# Substitutions in a minibinder against a SocA-like Panacea domain

The target is an antitoxin SocA-like Panacea domain-containing protein from Bacillales.

Target sequence: MDIFSAAKYFLSKVDEEEGVLITHLKLQKIVYYAQAWYLAIYGRRLFEDKQFEAWAHGPVNPELFQVYRGYGYQPIPFPEDFDPTDYSRGEKDYLDQIWSLYGRFDAKYLEALTHKEEPWLSTRGDLPEGARCDTPISDDLMTEYYGGLVEDE

Starting binder sequence: RRKNLSTKEKFDIAHRSVLKAKIQLAKENPSYAKYVSPPPGMTPEEFKEFLKEYGMSLEDLKQ

This is the structural model for those sequences.
Amino acid sequence: MDIFSAAKYFLSKVDEEEGVLITHLKLQKIVYYAQAWYLAIYGRRLFEDKQFEAWAHGPVNPELFQVYRGYGYQPIPFPEDFDPTDYSRGEKDYLDQIWSLYGRFDAKYLEALTHKEEPWLSTRGDLPEGARCDTPISDDLMTEYYGGLVEDE
Amino acid sequence: RRKNLSTKEKFDIAHRSVLKAKIQLAKENPSYAKYVSPPPGMTPEEFKEFLKEYGMSLEDLKQ
């Protein structure tokens, strides 16, 4: 699946009247979890050609960052060109499950979650919390950690 | 080999794992308590027991 199409799908959840707002940092975290849980559940990448780096504020895809950086800390608007027919039923069902897990949390909370999880922690190693890091989080780390969370005893 | 869990069952377990992480964060920072709530399919009694298992009570969730 294309990472920018997945990001647009999550942005289609924006609803200012219901208080559903998505900042760039929040978008990055939810998209990261979409990749991580896909590896855990299906054993392959959702975004075949994309990596997430262990930045100070949690996992970030640099290409997605460049697209949305112009919003700074402001909420990203509903995508005016969103078309639900661009998505398969399987894609919608999967992304809706990820939204169910994480979509109600603000970016700072999601950052805090990723900071407690082995994929980000292990990739950071001994780096101080605020240190710059562009090391990719490995598929094996994500598969093992999130896969372990859903395995029976 | 993994047990034959359905995708729905895997996501039900994922919700519980996320709840565990929420509880830990709320214990470290009480302002995060507002995000600690029962996930889909968890009864109020199950939620109360889950909180207790990870060192939290319903009273800890009050403002």
């Amino acid at each position: 699946m294309d990472i920018f199409s997945a990001a647009k799908y999550f942005l289609s959840k924006v609803d200012e009247e219901e208080g559903v707002l998505i900042t760039h940092l929040k978008l990055q975290k939810i998209v990261y979890y979409a990749q991580a849980w896909y590896l855990a559940i299906y054993g392959r990448r959702l975004f075949e050609d994309k990596q997430f780096e262990a930045w100070a504020h949690g996992p970030v895809n640099p290409e997605l960052f460049q697209v949305y950086r112009g919003y700074g800390y402001q909420p990203i608007p509903f995508p005016e060109d969103f078309d639900p027919t661009d998505y398969s039923r399987g894609e919608k069902d999967y992304l809706d499950q990820i939204w169910s897990l994480y979509g109600r949390f603000d970016a700072k909370y999601l950052e805090a979650l990723t900071h407690k999880e082995e994929p980000w922690l292990s990739t950071r190693g001994d780096l101080p919390e605020g240190a710059r890091c562009d090391t990719p989080i490995s598929d094996d780390l994500m598969t093992e950690y999130y896969g372990g969370l859903v395995e029976d005893e | 080999r993994r047990k034959n869990l359905s995708t729905k069952e895997k996501f039900d377990i994922a919700h519980r794992s996320v709840l565990k992480a929420k509880i830990q964060l709320a214990k470290e920072n009480p302002s995060y308590a507002k995000y600690v709530s029962p996930p889909p399919g968890m009864t109020p009694e199950e939620f109360k027991e889950f909180l207790k298992e990870y060192g939290m009570s319903l009273e800890d969730l009050k403002q």

All structures and outcomes here are computed predictions, plausible but unconfirmed by measurement.

## Lys10→Tyr

What happens when an aromatic ring replaces a lysine in the binder's first helix?

Prediction: Lys10→Tyr ranks about the same as the starting design, which remains the current lead. Both side chains rest against target Ile41 and Val150, suggesting that the lysine's hydrocarbon stem serves this nonpolar patch as well as a ring does.

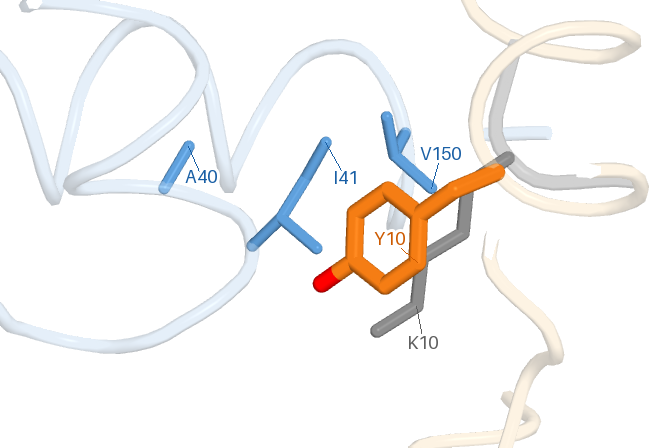
Lys10→Tyr, with the old side chain in gray, the new one in orange and target Ala40, Ile41 and Val150 in blue. Throughout, dashed lines are the polar contacts of just the one model drawn; only those that persist from model to model count as bonds in the text.

## Ile13→Leu + Tyr32→Leu

How does the binder fare with a new leucine in each of its first two helices?

Prediction: Ile13→Leu + Tyr32→Leu is predicted to bind more tightly and becomes the current lead. Position 13 still touches target Val150, while position 32 keeps target Tyr109 but loses Ala112. Binder Ser17 also loses its hydrogen bond to the backbone of target Leu149. These contacts do not explain the gain, and neither substitution can be credited alone.

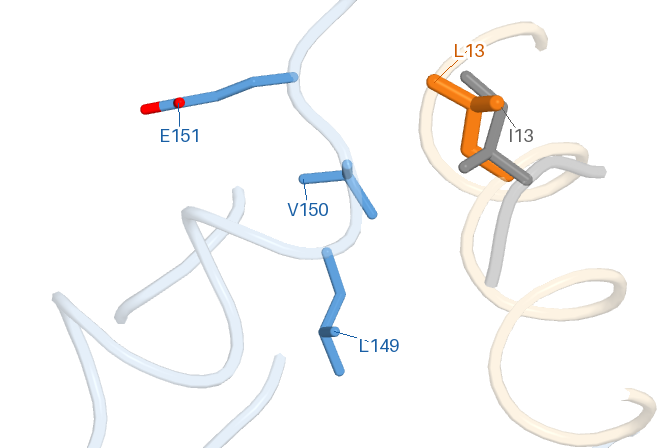
Ile13→Leu beside target Leu149, Val150 and Glu151.

## Lys10→Gln + Leu25→Val

What follows from removing a charge and shortening a nonpolar side chain in the first helix?

Prediction: Lys10→Gln + Leu25→Val ranks worse than the current lead and is dropped. Gln10 keeps the lysine's contacts, and Val25 adds target Ala112 to the leucine's partners, Tyr109, Leu113 and Lys116. Binder Ser17 regains its hydrogen bond, and binder Lys22 forms hydrogen bonds with target Leu101 and Tyr109. The decline comes despite these additions, so its cause is unclear.

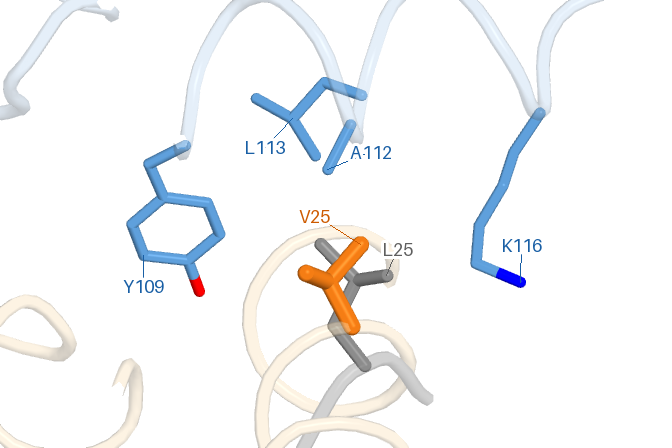
Leu25→Val among target Tyr109, Ala112, Leu113 and Lys116.

## Val18→Met + Tyr35→Ile

What if binder position 18 grows longer while position 35, in the second helix, gives up its ring?

Prediction: Val18→Met + Tyr35→Ile is predicted to bind more weakly and is not kept. Val18 touches target Tyr102, whereas methionine also reaches Leu101, Phe105 and Leu113. Ile35 stays against target Phe105 and Tyr109 but lacks the tyrosine's hydrogen bond to Asp106, and binder Lys22 loses contact with target Tyr109. These losses may outweigh the added packing, though neither substitution is tested alone.

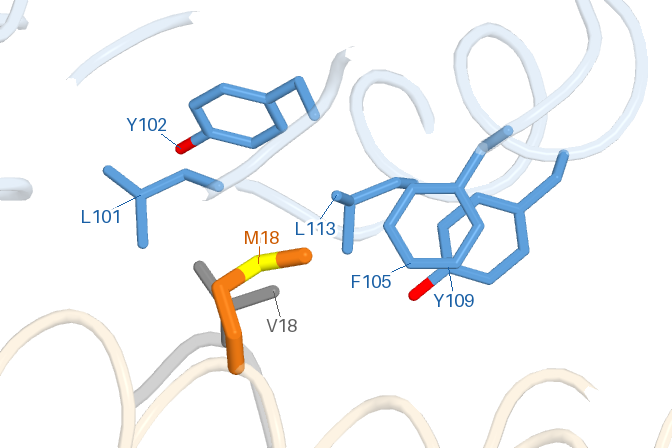
Val18→Met with target Leu101, Tyr102, Phe105, Tyr109 and Leu113.

## His15→Leu

How does leucine compare with histidine midway along the binder's first helix?

Prediction: His15→Leu ranks worse, so the current lead stands. Histidine lies against target Ser100 and Leu101 and hydrogen-bonds to the serine, while leucine keeps only Leu101. Binder Ala14 also loses target Leu101, although binder Thr7 gains target Tyr42. Losing the interaction with Ser100 is a likely cost.

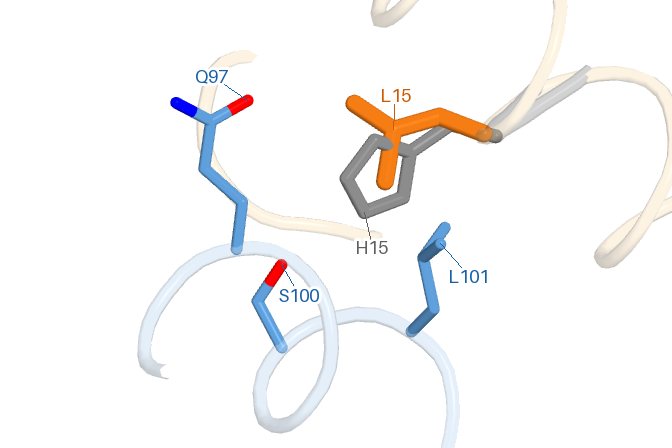
His15→Leu near target Gln97, Ser100 and Leu101.

## Ala14→Lys

What is the effect of a long, charged side chain at the neighboring binder position?

Prediction: Ala14→Lys ranks far worse and is discarded. Alanine tucks its methyl group against target Trp37 and Leu101. With lysine, the binder cannot be placed reliably on the target, so its new contacts are unknown. This nonpolar spot probably cannot accommodate the bulk, the charge or both.

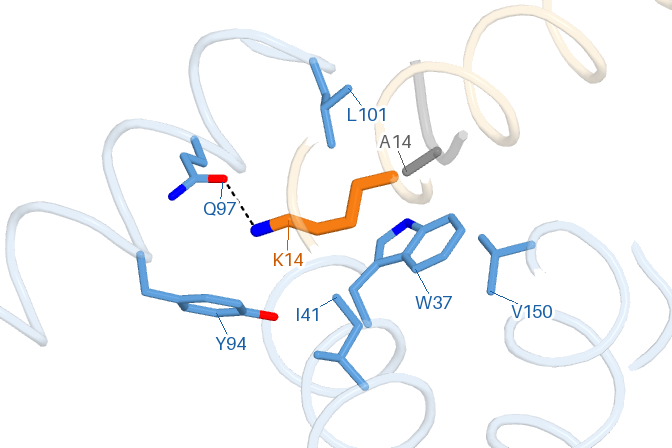
Ala14→Lys with target Trp37, Ile41, Tyr94, Gln97, Leu101 and Val150.

## His15→Asn

What does a small polar amide do at binder position 15?

Prediction: With His15→Asn, the binder is predicted to bind more weakly, and histidine stays. Asparagine touches target Leu101 but, like leucine, loses both the packing and the hydrogen bond with Ser100. Polarity alone seems insufficient without histidine's reach and shape.

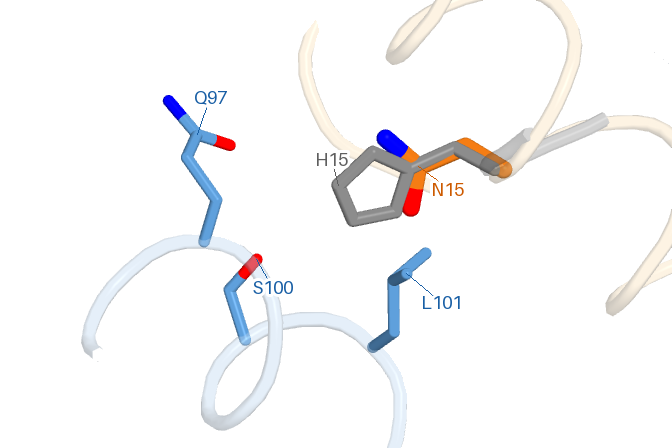
His15→Asn near target Gln97, Ser100 and Leu101.

## Lys3→Leu + Val18→Ile

How does added nonpolar character in the binder's opening loop and first helix play out?

Prediction: Lys3→Leu + Val18→Ile ranks about level with the current lead and is not adopted. Leu3 meets target Asp152, where lysine has no lasting contact. Ile18 keeps target Tyr102 and adds Leu101. Together, these extra contacts bring no evident benefit.

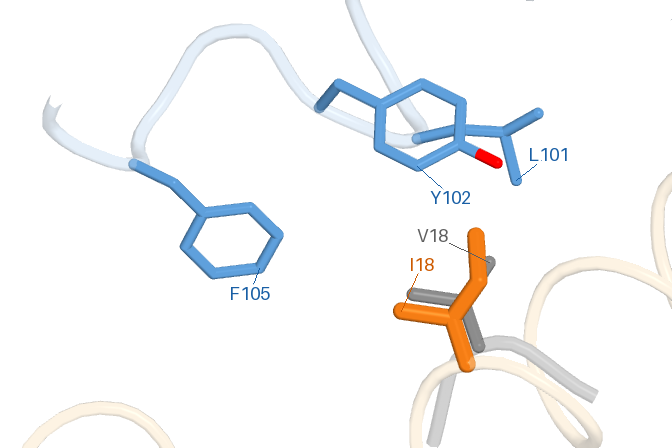
Val18→Ile beside target Leu101, Tyr102 and Phe105.

## Leu13→Arg + Tyr35→Lys

What comes of placing two positive charges near acidic target residues?

Prediction: Leu13→Arg + Tyr35→Lys ranks worse and is set aside. Arg13 retains contact with target Val150 and adds hydrogen bonds to the backbone of Val150 and Asp152. Lys35 trades tyrosine's hydrogen bond to target Asp106 for a salt bridge, but leaves Phe105 and Tyr109. The new polar contacts may not repay the lost aromatic packing, though either substitution could be responsible.

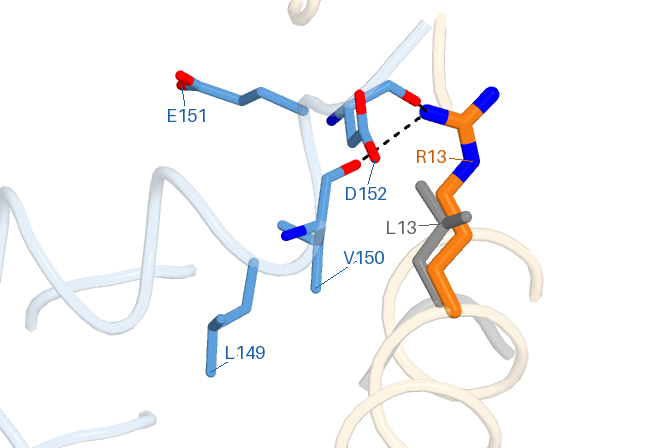
Leu13→Arg with target Leu149, Val150, Glu151 and Asp152.

## Val18→Leu

How does leucine compare with valine at binder position 18?

Prediction: Val18→Leu is predicted to bind more tightly and joins the current lead. Leucine extends beyond target Tyr102 to Leu101, Phe105 and Leu113, apparently filling a hydrophobic pocket that valine and isoleucine only partly occupy. Methionine reaches the same residues, which hints that its mutant suffers from the accompanying Tyr35→Ile, without proving it.

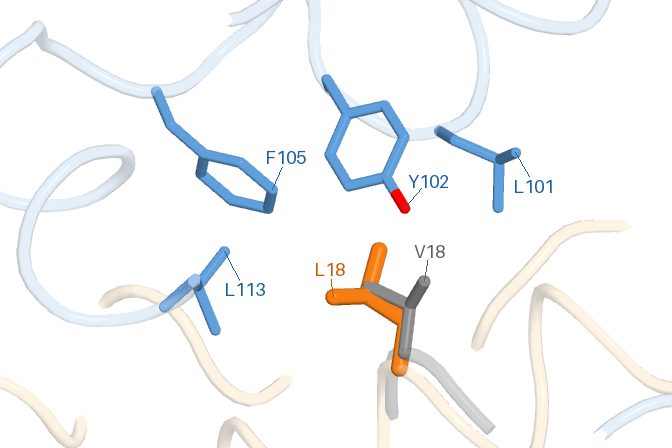
Val18→Leu among target Leu101, Tyr102, Phe105 and Leu113.

## Leu13→Phe + Leu18→Val

What happens when binder position 13 gains bulk and position 18 returns to valine?

Prediction: Leu13→Phe + Leu18→Val ranks far worse, and both leucines stay. Phe13 keeps target Val150 and adds Asp152. Val18 holds target Leu101 and Tyr102 but loses Phe105 and Leu113. Undoing the previous gain probably explains part of the drop, and the phenylalanine may contribute too.

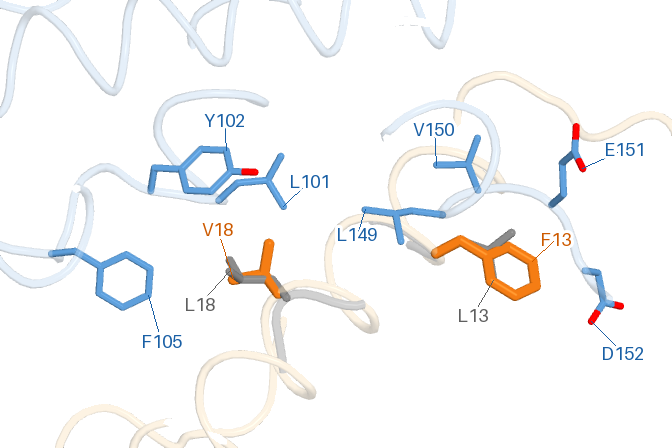
Leu13→Phe + Leu18→Val with target Leu101, Tyr102, Phe105 and Leu149 through Asp152.

## His15→Thr + Ser17→Asp

How does the binder respond to a threonine and an aspartate in its first helix?

Prediction: His15→Thr + Ser17→Asp is predicted to bind far more weakly and is rejected. Thr15 loses target Ser100 and only grazes Leu101, which binder Ala14 no longer contacts. Asp17 lies against target Leu149, as serine does. The result fits the other His15 replacements, and a charge beside a nonpolar residue may add a penalty.

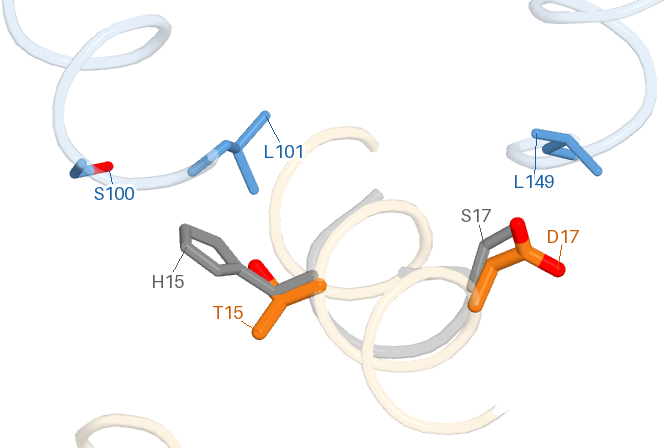
His15→Thr + Ser17→Asp near target Ser100, Leu101 and Leu149.

## Tyr54→Asn

What does exchanging a ring for an amide do in the binder's third helix?

Prediction: Tyr54→Asn leaves the ranking essentially unchanged and is not carried forward. Neither residue makes a sustained contact with the target, which probably explains the indifference.

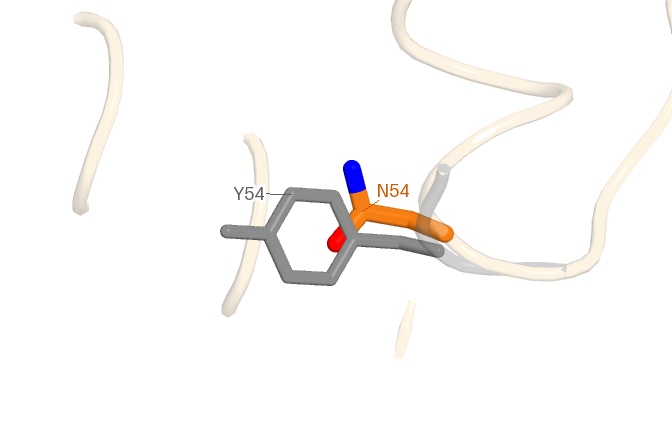
Tyr54→Asn, with no target residue near enough to draw.

## Lys22→Glu

What follows from reversing a charge in the binder's first helix?

Prediction: Lys22→Glu ranks better, and this mutant becomes the current lead. Lysine touches target Phe105 and Tyr109 but holds its positive charge close to Arg104. Glutamate keeps Phe105, gives up Tyr109 and forms a salt bridge with that arginine. Turning repulsion into attraction is the likely source of the gain.

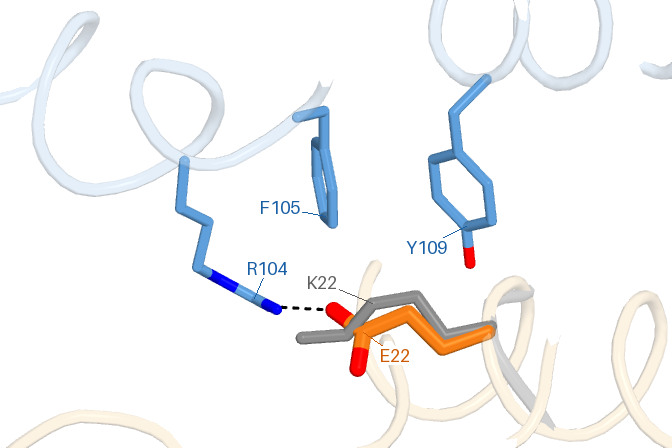
Lys22→Glu beside target Arg104, Phe105 and Tyr109.

## Thr7→Val + Lys8→Glu

What if the start of the binder's first helix loses a hydroxyl and has a charge reversed?

Prediction: Thr7→Val + Lys8→Glu ranks about the same, leaving the current lead in place. Valine settles against target Ile41 and Tyr42, which threonine merely brushes. Position 8 has no persistent target partner with either charge.

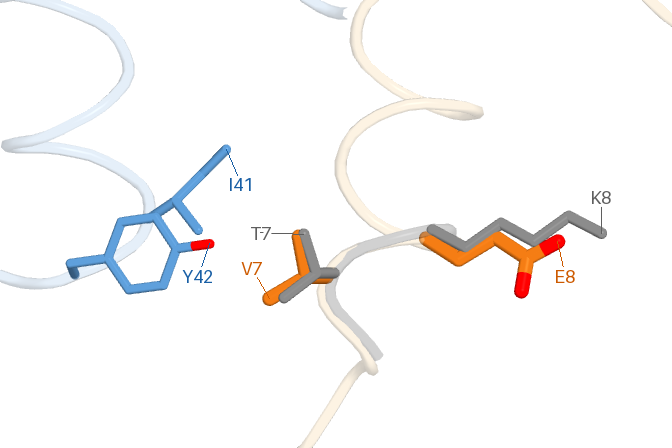
Thr7→Val + Lys8→Glu with target Ile41 and Tyr42.

## Gln24→Ala

What is the effect of trimming a glutamine in the binder's first helix?

Prediction: Gln24→Ala is predicted to bind about as tightly as the current lead and is not kept. Neither side chain steadily engages the target, and alanine's general preference for helices brings no visible advantage.

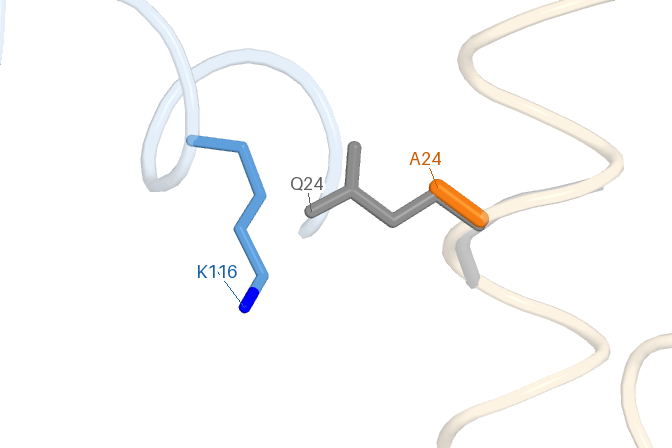
Gln24→Ala near target Lys116.

## Thr7→Val + Gly41→Lys

How does valine at position 7 fare alongside a new lysine in a binder loop?

Prediction: Thr7→Val + Gly41→Lys ranks on a par with the current lead, which stays. Valine again makes closer contact with target Ile41 and Tyr42. Binder position 41 forms no stable target contact as glycine or lysine.

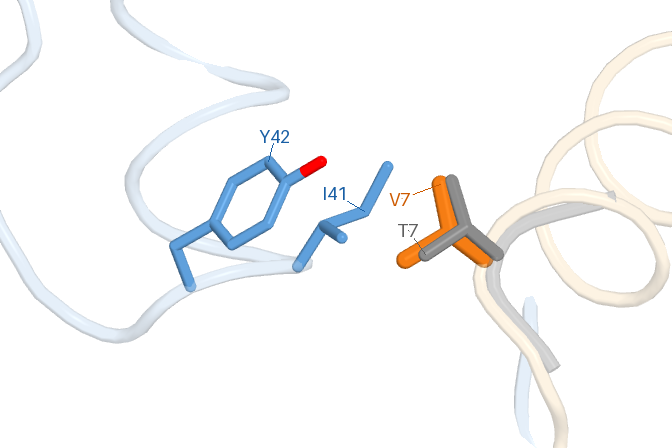
Thr7→Val beside target Ile41 and Tyr42.

## Thr7→Val

What does this valine do on its own?

Prediction: Thr7→Val makes no appreciable difference to the ranking, so threonine remains. The closer packing against target Ile41 and Tyr42 recurs but seems to add little. It is therefore unlikely that the paired substitutions hide a benefit from valine.

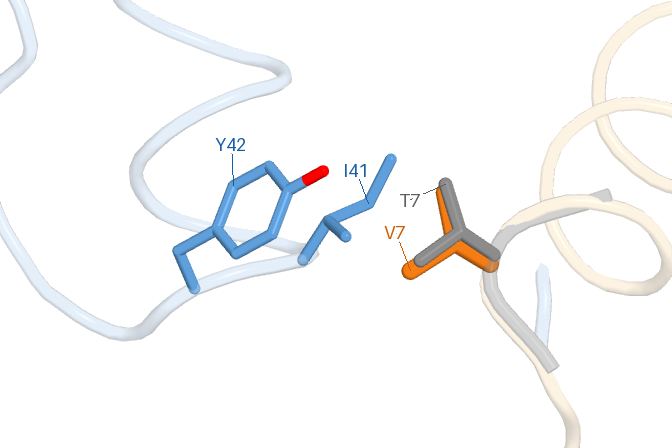
Thr7→Val with target Ile41 and Tyr42.

## The final design

The best design carries Ile13→Leu + Val18→Leu + Lys22→Glu + Tyr32→Leu. It ranks far better than the start, and its interface is modelled with confidence.

Final binder sequence: RRKNLSTKEKFDLAHRSLLKAEIQLAKENPSLAKYVSPPPGMTPEEFKEFLKEYGMSLEDLKQ

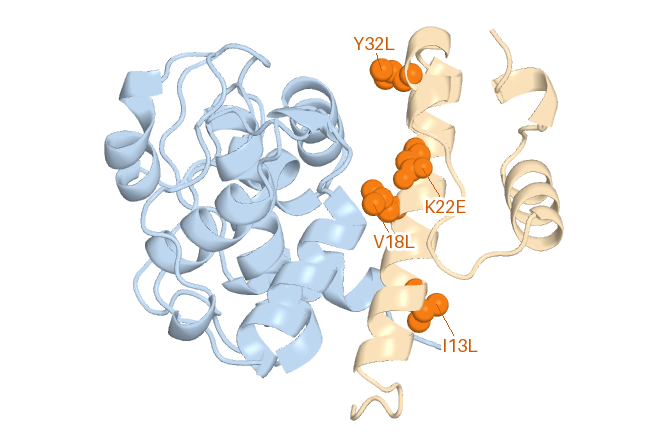
The final complex, with the target in pale blue, the binder in pale orange and side chains that differ from the start as orange spheres.

## What this target wants from a binder

The predictions favor a first helix that lays nonpolar side chains along the target's hydrophobic surface. Binder position 18 does best with leucine, which reaches target Leu101, Tyr102, Phe105 and Leu113, while a small alanine suits position 14, against target Trp37 and Leu101. Binder Phe11, never varied, and Leu25 extend this face. Leucines at 13 and 32 are favored as a pair.

Among polar contacts, the predictions favor binder Glu22 opposite target Arg104, and binder His15 hydrogen-bonded to target Ser100. Binder Tyr35 appears useful for combining packing against target Phe105 and Tyr109 with a hydrogen bond to Asp106, although it is only replaced in double mutants.

The predictions argue against lysine at binder position 14 or 22, valine at 18, and replacements of His15 that lose target Ser100. The substitutions tried at binder positions 3, 7, 8, 10, 24, 41 and 54 offer little, and extra contacts alone do not ensure tighter predicted binding.